# Fitting an antibody Fv to a RelE/StbE family toxin

A methionine on one of the target's helices offers a flexible, greasy side chain for a binder to settle against, with a run of lysines close by. The target is an addiction module toxin of the RelE/StbE family from Candidatus Nomurabacteria, or possibly one domain of it. Every structure and binding effect described here is computed, and none is measured.

Target sequence: MLSIIESKKYKKSLKLYMQNKNFDVSKLEKIIELIQKRIPLDAKYHDHKLKGQLEGIRECHIYPNILLLYKILDKELILLLVDIGSHPKFF

Starting Fv: VH: QVQLKQSGAELVRPGASVKLSCKASGYTFTGFYINWLKKRPGQGLEWIARIYPGAGFKYYNENFKDKATLTAEKSSSNVYMQLSSLTSEDSAVYFCARINDDESEDNIDAFDVWGTGTTVTVSS VL: DIVMTQSQKFMSTSGGDRVSITCKTSQNVEDELAWFQQKPGQSPKLLIYSASNRYTGVSDRFTGSGSGTEFIFTISYAQSEDLADYFCHQYLVKPYTFGAGTKLELK

Computed backbone of the complex, before any changes:
């Protein structure tokens, strides 16, 4: 089971989304749990590696328009939560 | 003044459950994480879990996932921790504590305010 | 889990002396390390955060230093009100972990 580091960007971004009552935190809780336990995400989450300047980072969809960016540090056994946001924020 | 006030001492039997409370005052309750910690004599504090009361976002230490359940009641500014299936290993002082992660300050990101502590004694 | 080791379980003072307490971590925690004071029957008090930053209202007799895996907490001249348990805490990696504490006692 991976340990977690939450980046400052992730923490700040998440607090903004948590102000929205339509943002279901239980979806995020489940996604984090699956990633921590190294359980493959269902295809509906569209989990994949990013390229270019974001190489080494993965993204998955909490909602169709809201992405979780994360990185697995395999040697350290750490799940780094990098950021959360909409597609235009990152691309 | 920022305060966390905890419920009184509990004497309980093995196998029972107990619900501890932590009432916040003096700050925006929904904007800061509340954490629960366990202290036994001769041991370091153990981090149990946290909750963000504004959205009910919870994260548990895996060692406590089957032991503790956190809830929040926004109307009363209370956080609760239920401990289930109590054993003598659960006898401890339990603290709630706030992480100060207000970005407008120096980004302390540490436990700046602690509750008064609740002693739970599980009689065998 | 990151193991926090305070090798000195007890420290003694006759008053007015310098006291230093070491905390070692099993993995790099950068500077995300805090020091707390706890007196019997009381809640912990935050003294130092970010390895070396004093929390608001904390006496300048208390200092912290170090980074990575080795940290030092120092009381420049110990007073009777400083008799307490002192413990370190890392908050980079979840689950959060704590040192077992060092009790400062009167010699």
């Amino acid at each position: 089971m991976l340990s977690i580091i939450e980046s400052k960007k992730y923490k700040k971004s998440l607090k903004l989304y948590m102000q929205n009552k339509n943002f279901d935190v239980s979806k995020l809780e489940k996604i984090i749990e699956l990633i921590q336990k190294r359980i493959p995400l269902d295809a509906k989450y569209h989990d994949h590696k990013l390229k270019g300047q974001l190489e080494g980072i993965r993204e998955c969809h909490i909602y169709p328009n809201i992405l979780l960016l994360y990185k697995i540090l395999d040697k350290e056994l750490i799940l780094l939560l990098v950021d959360i946001g909409s597609h235009p924020k990152f691309f | 003044q920022v305060q966390l006030k905890q419920s009184g001492a509990e004497l309980v039997r093995p196998g029972a459950s107990v619900k501890l409370s932590c009432k916040a005052s003096g700050y925006t309750f929904t904007g800061f994480y509340i954490n629960w910690l366990k202290k036994r004599p001769g041991q370091g504090l153990e981090w149990i879990a946290r909750i963000y009361p504004g959205a009910g976002f919870k994260y548990y230490n895996e060692n406590f996932k089957d032991k503790a359940t956190l809830t929040a009641e926004k109307s009363s500014s209370n956080v609760y921790m239920q401990l289930s299936s109590l054993t003598s290993e659960d006898s401890a002082v339990y603290f709630c504590a706030r992480i100060n992660d207000d970005e407008s300050e120096d980004n302390i990101d540490a436990f700046d305010v602690w509750g008064t502590g609740t002693t739970v004694t599980v009689s065998s | 889990d990151i193991v926090m080791t305070q090798s000195q379980k007890f420290m003694s003072t006759s008053g007015g002396d310098r006291v230093s307490i070491t905390c070692k971590t099993s993995q790099n925690v950068e500077d995300e390390l805090a020091w707390f004071q706890q007196k019997p029957g009381q809640s912990p008090k935050l003294l130092i955060y970010s390895a070396s930053n004093r929390y608001t209202g904390v006496s300048d007799r208390f200092t912290g230093s170090g980074s990575g895996t080795e940290f030092i907490f120092t009381i420049s001249y110990a007073q009777s009100e400083d008799l307490a348990d002192y413990f370190c805490h890392q908050y980079l990696v979840k689950p959060y972990t704590f040192g077992a504490g060092t009790k400062l006692e009167l010699k």

Numbering runs sequentially along each chain, without an antibody numbering scheme. Binder residues carry VH or VL, and all others belong to the target.

In the starting model, CDR-H2 surrounds that methionine, M18, with VH Y52, VH A55 and VH F57, while VH R50 forms a salt bridge with E6. Acidic residues in CDR-H3 pair with K11, K12 and K15, and CDR-L3 lies along the strand carrying I4, I5 and E6. Each design is made from, and compared with, the parent: the leading sequence at that point.

## 1. What does VH Y52→F do?

Prediction: Binding is weaker. Phenylalanine rests against K15 and M18 just as tyrosine does, so the contacts don't explain the loss. The missing hydroxyl may suit this partly charged environment, although it has no identified hydrogen bond.

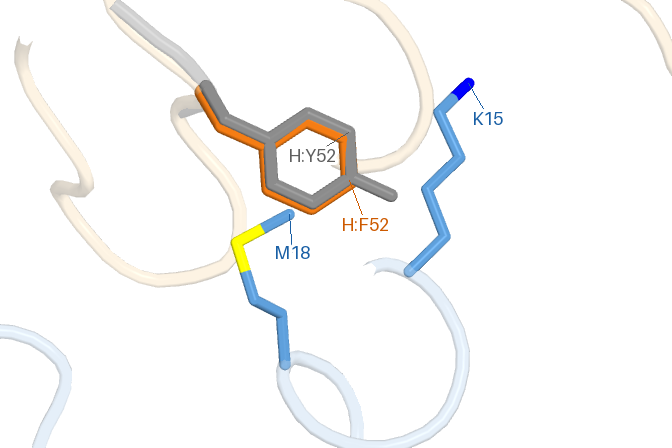
VH Y52→F beside K15 and M18, with the old side chain in gray, the new one in orange and target residues in blue. The close-ups each come from a single predicted structure, whose polar contacts are dashed; the discussion ignores those that don't recur across predictions.

## 2. How does VH I108→D fare?

Prediction: Affinity decreases sharply. VH I108, in CDR-H3, has no lasting contact with the target, yet with aspartate there the complex cannot be modelled reliably. An indirect effect on the shape of this already acidic loop is one possibility.

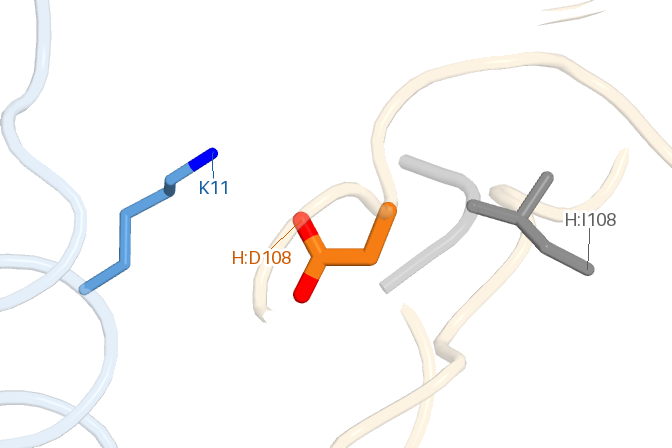
VH I108→D near K11, with the variant overlaid on the earlier design's pose.

## 3. What follows from VH D109→S?

Prediction: A large loss. In the parent, this CDR-H3 aspartate forms a salt bridge with K11. Serine is shorter and uncharged, and the variant finds no dependable binding position, suggesting that the charge pair helps anchor the loop.

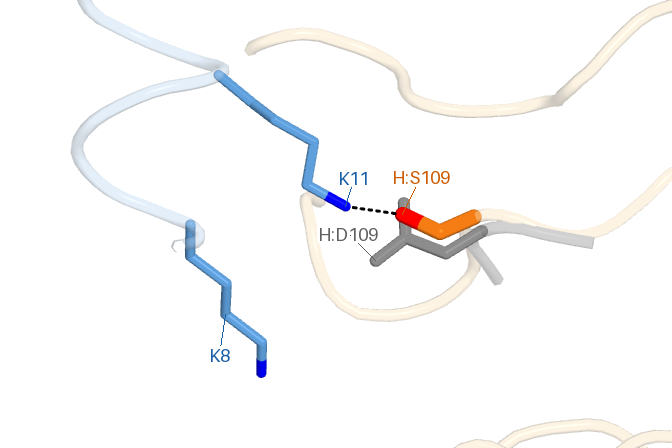
VH D109→S with target residues K8 and K11.

## 4. What happens with VH R50→K?

Prediction: The substitution is severely damaging. Lysine keeps the salt bridge to E6, so the contacts alone don't account for it. Arginine's longer reach and flat, multi-pronged tip may supply a geometry that positive charge alone cannot.

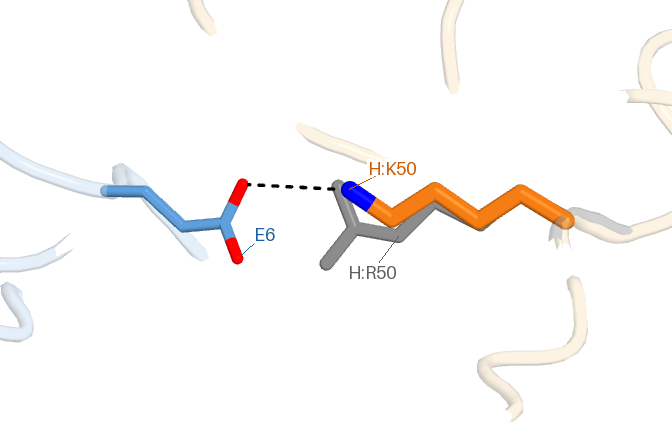
VH R50→K next to E6.

## 5. How do VH A55→S, E103→D, S104→D and I108→D act together?

Prediction: The set is advantageous, and this design becomes the parent. Serine at VH 55 keeps alanine's contact with M18. Shortening VH E103 gives up its packing and salt bridge with K12, and none of the new aspartates holds a persistent target contact. The backbone hydrogen bond from VH G31 to K15 also disappears.

These contacts don't explain the gain, and no single substitution can take the credit. Extra negative charge may complement the lysine-rich helix from a distance. Yet VH I108→D alone is predicted to be very damaging, so its effect evidently depends on the accompanying changes.

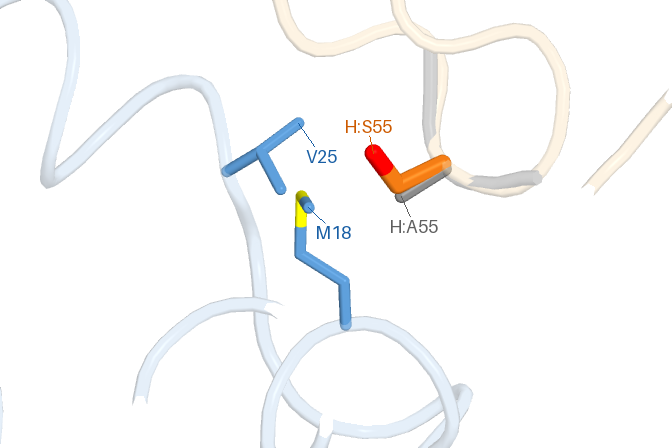
VH A55→S with M18 and V25.

## 6. What is the effect of VH Y52→R?

Prediction: Binding is much weaker. The binder shifts, and arginine leaves K15 to lie against M18, V25 and E29, forming a salt bridge with E29. VH Y33 and VH S55 gain hydrogen bonds to E29 too, and VH S55 meets S26. However, VH F57 loses L14 and M18, and VH S55 loses M18. The new polar contacts apparently cannot repay the disrupted hydrophobic fit.

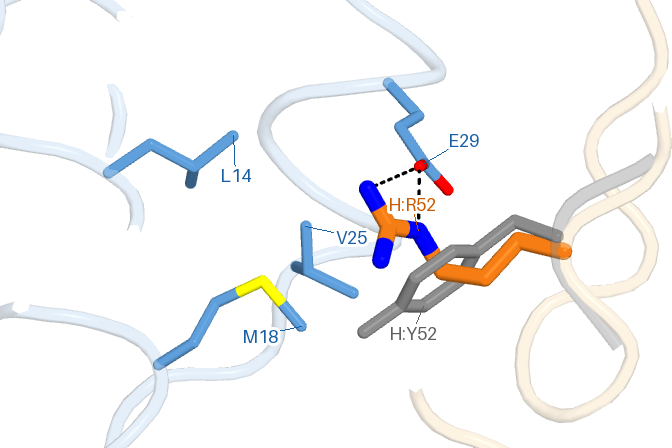
VH Y52→R among L14, M18, V25 and E29, with the old binder overlaid on the new pose.

## 7. What does VL K94→S change?

Prediction: The substitution is tolerated, with essentially no change, and the parent stays. This CDR-L3 position keeps its backbone-to-backbone hydrogen bond with I4. Serine drops the E6 salt bridge but adds hydrogen bonds involving S3 and the I4 backbone, while VH Y59 loses its packing against Q36. The lysine's charge appears dispensable.

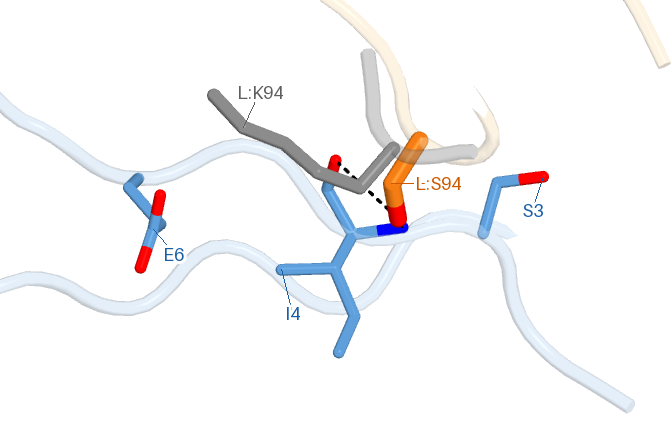
VL K94→S alongside S3, I4 and E6.

## 8. How does VH Y52→I perform?

Prediction: Affinity falls steeply. Tyrosine spans K15 and M18, whereas the isoleucine variant yields no trustworthy complex. A short, branched side chain probably cannot cover the same surface as a flat ring, however hydrophobic it is.

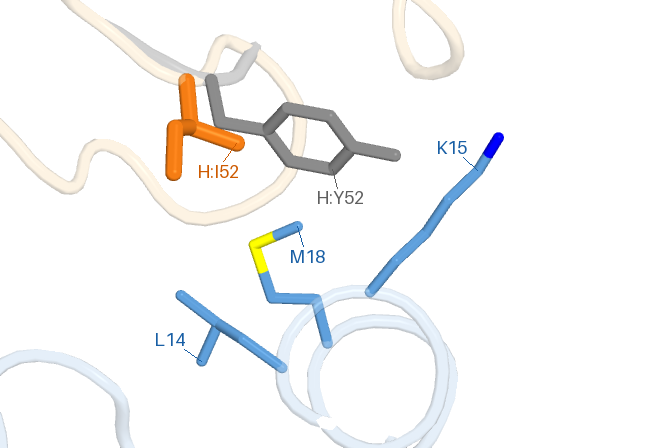
VH Y52→I with L14, K15 and M18.

## 9. What comes of VH R50→N, F57→M and N107→E with VL K94→V?

Prediction: Together they are heavily damaging. The model no longer places the binder with any certainty. The substitutions remove the charges that pair with E6 from both chains, along with the VH F57 ring that nestles among L14, M18, V25, L28 and E29. VH N107 only grazes K8 in the parent. Design 4 makes the arginine a plausible culprit, but the effects cannot be separated.

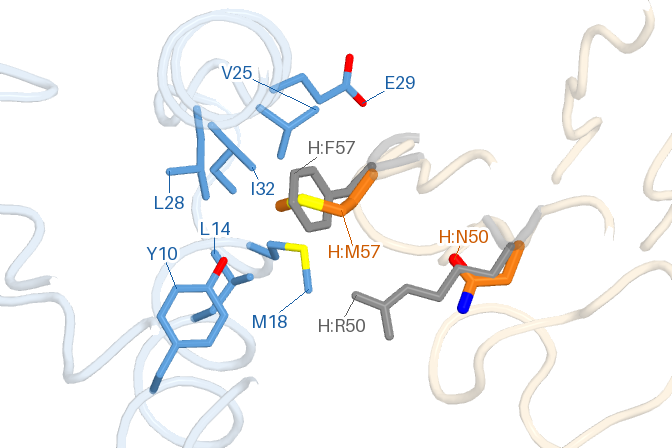
VH F57→M and R50→N with Y10, L14, M18, V25, L28, E29 and I32, the variant overlaid on the earlier design's pose.

## 10. What about VH Y52→W, D101→A and D109→N with VL V93→T?

Prediction: Binding is far weaker, and no reliable arrangement emerges. In the parent, VH D101 holds K15 through a salt bridge and a backbone hydrogen bond, and VH D109 pairs with K11. Both lose their charge here. Meanwhile, a larger ring replaces the tyrosine against K15 and M18, and polar threonine replaces the valine against I5. Any of these could contribute.

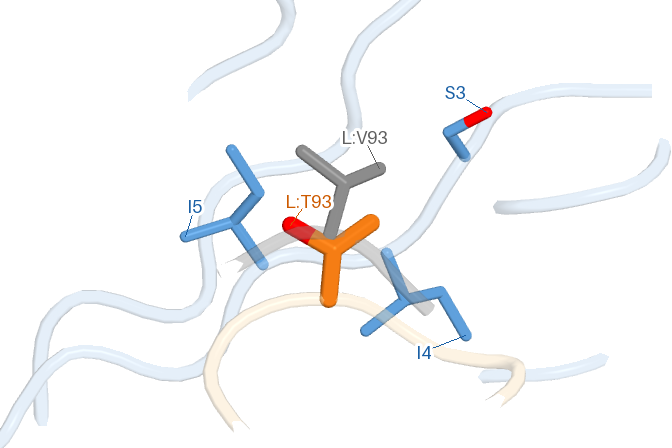
VL V93→T near S3, I4 and I5.

## 11. Where does VH E105→D lead?

Prediction: Affinity is about the same, and the parent is kept. Neither acid maintains a contact with the target. Trimming one methylene while preserving the charge seems to matter little at this point in CDR-H3.

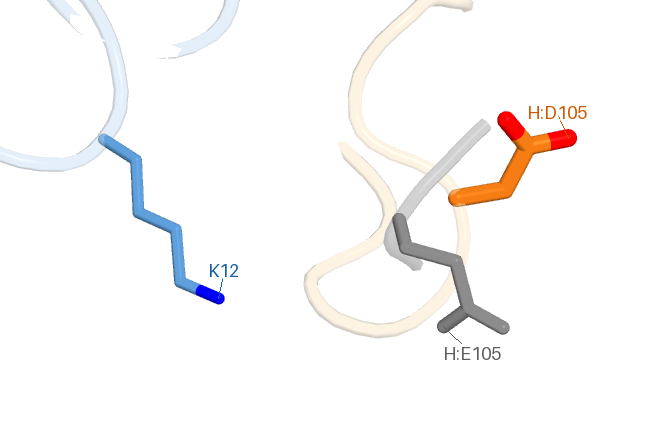
VH E105→D with target residue K12.

## 12. How do VH S55→T, K58→P, E105→D and D109→R combine?

Prediction: The loss is large, and the binder's placement becomes uncertain. Arginine puts a positive charge where VH D109 pairs with K11, which would be expected to repel the lysine. Proline constrains a backbone that hydrogen-bonds to E29 in the parent, and threonine adds bulk beside M18. Only VH E105→D has been tried alone, with little effect, so suspicion falls on the others.

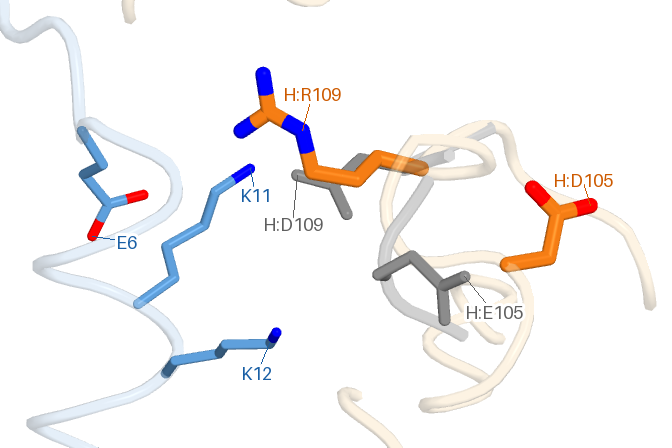
VH D109→R and E105→D with E6, K11 and K12, the variant overlaid on the earlier design's pose.

## 13. What does VL K94→I do?

Prediction: Affinity increases, and this design is carried forward as the parent. Isoleucine preserves the backbone hydrogen bond with I4 and exchanges the E6 salt bridge for packing against I4 and E6. A branched, nonpolar residue may suit this strand-like pairing, particularly with VH R50 still there to meet the charge on E6.

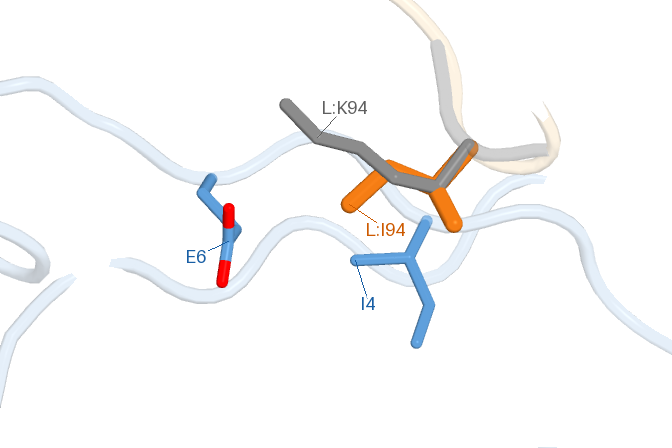
VL K94→I beside I4 and E6.

## 14. What results from VH S55→A, G56→N and I99→D with VL I94→K?

Prediction: Binding is weaker. Alanine still touches M18, asparagine only brushes V25 and E29 as glycine does, and VH 99 stays out of regular contact. Lysine regains the E6 salt bridge at the expense of isoleucine's packing. That reverses design 13 and probably contributes to the loss, though the VH substitutions may share the blame.

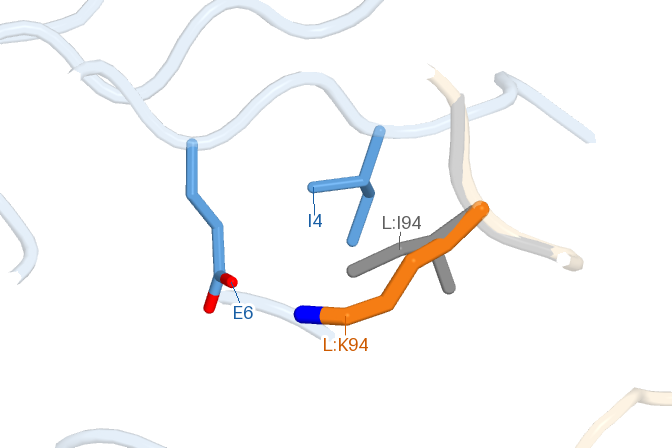
VL I94→K beside I4 and E6.

## 15. How does VH Y52→E turn out?

Prediction: The substitution is damaging. Glutamate keeps contact with M18 but loses K15, forming no salt bridge despite their opposite charges. VH S55 picks up V25, apparently without compensating. Like the other substitutions here, this suggests a site that prefers tyrosine's particular shape and polarity.

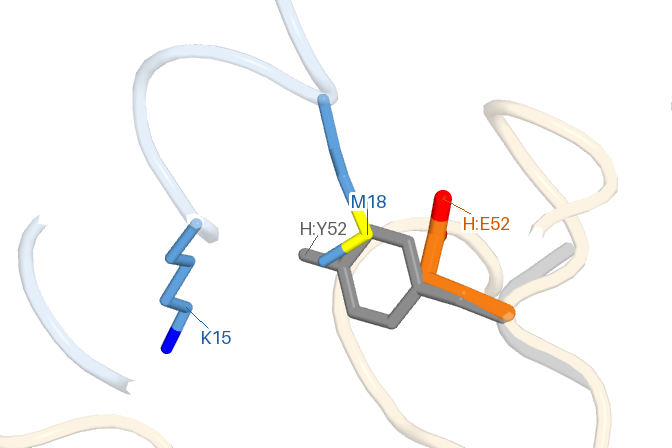
VH Y52→E with K15 and M18.

## 16. What happens with VH R50→S, Y52→R, E105→Q and N107→Q?

Prediction: Affinity decreases greatly, leaving no credible model of the complex. Serine cannot form the arginine's salt bridge with E6, and the tyrosine against K15 and M18 is gone. VH E105 and VH N107 merely skim K8 in the parent. Designs 4 and 6 point toward the CDR-H2 changes, although this combination isolates neither.

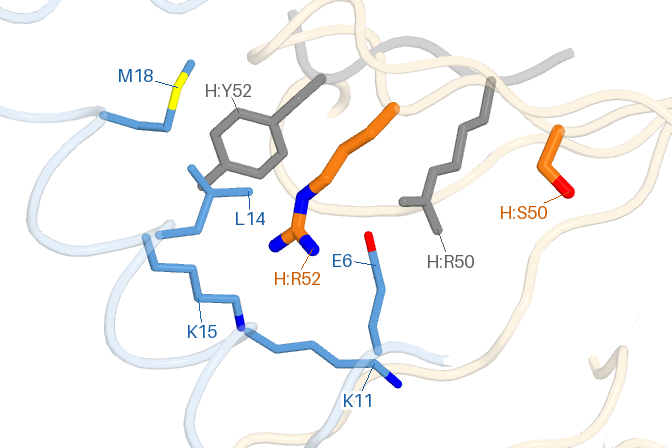
VH Y52→R and R50→S with E6, K11, L14, K15 and M18.

## 17. What is the effect of VL I94→V?

Prediction: Valine is tolerated, with no clear gain or loss, so the parent stands. The backbone hydrogen bond with I4 survives, while the packing against I4 and E6 drops away. Those extra contacts therefore seem unlikely to be the whole reason for isoleucine's advantage over lysine. The branched, nonpolar character it shares with valine may count for more.

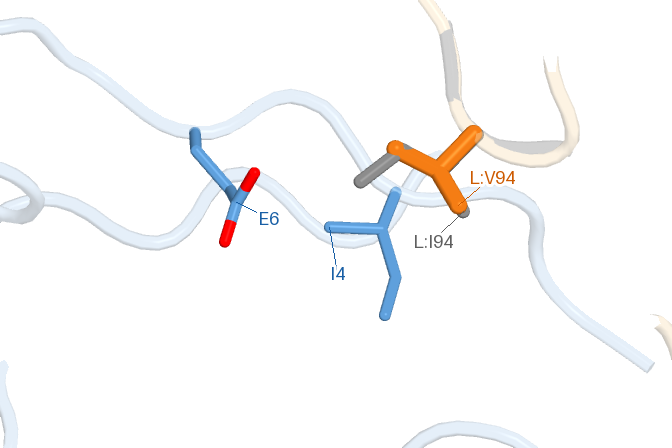
VL I94→V next to I4 and E6.

## What this target wants

Design 13 is the best overall, with much stronger predicted binding than the starting Fv and a confidently modelled interface. It carries VH A55→S, E103→D, S104→D and I108→D, plus VL K94→I.

Final Fv: VH: QVQLKQSGAELVRPGASVKLSCKASGYTFTGFYINWLKKRPGQGLEWIARIYPGSGFKYYNENFKDKATLTAEKSSSNVYMQLSSLTSEDSAVYFCARINDDDDEDNDDAFDVWGTGTTVTVSS VL: DIVMTQSQKFMSTSGGDRVSITCKTSQNVEDELAWFQQKPGQSPKLLIYSASNRYTGVSDRFTGSGSGTEFIFTISYAQSEDLADYFCHQYLVIPYTFGAGTKLELK

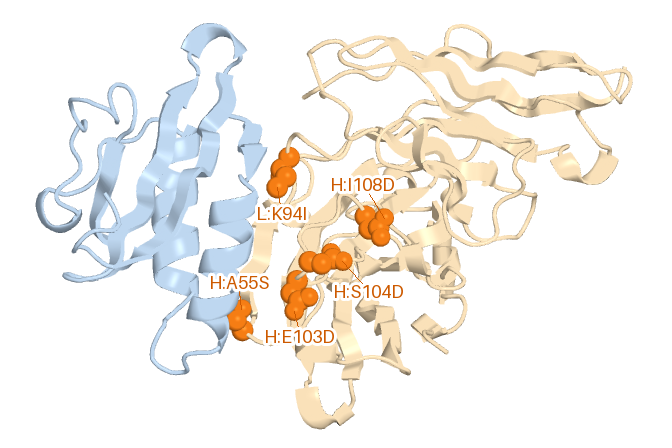
The whole final complex, with the target in pale blue, the binder in pale orange and side chains that differ from the start as orange spheres.

The predictions favor a CDR-H2 that covers the hydrophobic patch around M18. Tyrosine at VH 52 outperforms every replacement tried, and a small residue at VH 55 fits alongside it. VH F57 reaches across the patch and VH Y59 meets I4 and Q36, though neither is tested alone.

Around that patch, the models favor specific charge partners: arginine at VH 50 for E6 and aspartate at VH 109 for K11. VH D101 pairs with K15, but its contribution is not isolated. Further aspartates in CDR-H3 are favored only as part of a combination. Along the target's strand, VL L92 and VL V93 rest against I5, while VL 94 does best with isoleucine or valine and its backbone bonded to I4.

The predictions argue against swapping VH R50 even for lysine, removing the charge at VH 109, introducing VH I108→D by itself, or trading the hydrophobic fit around M18 for a new salt bridge.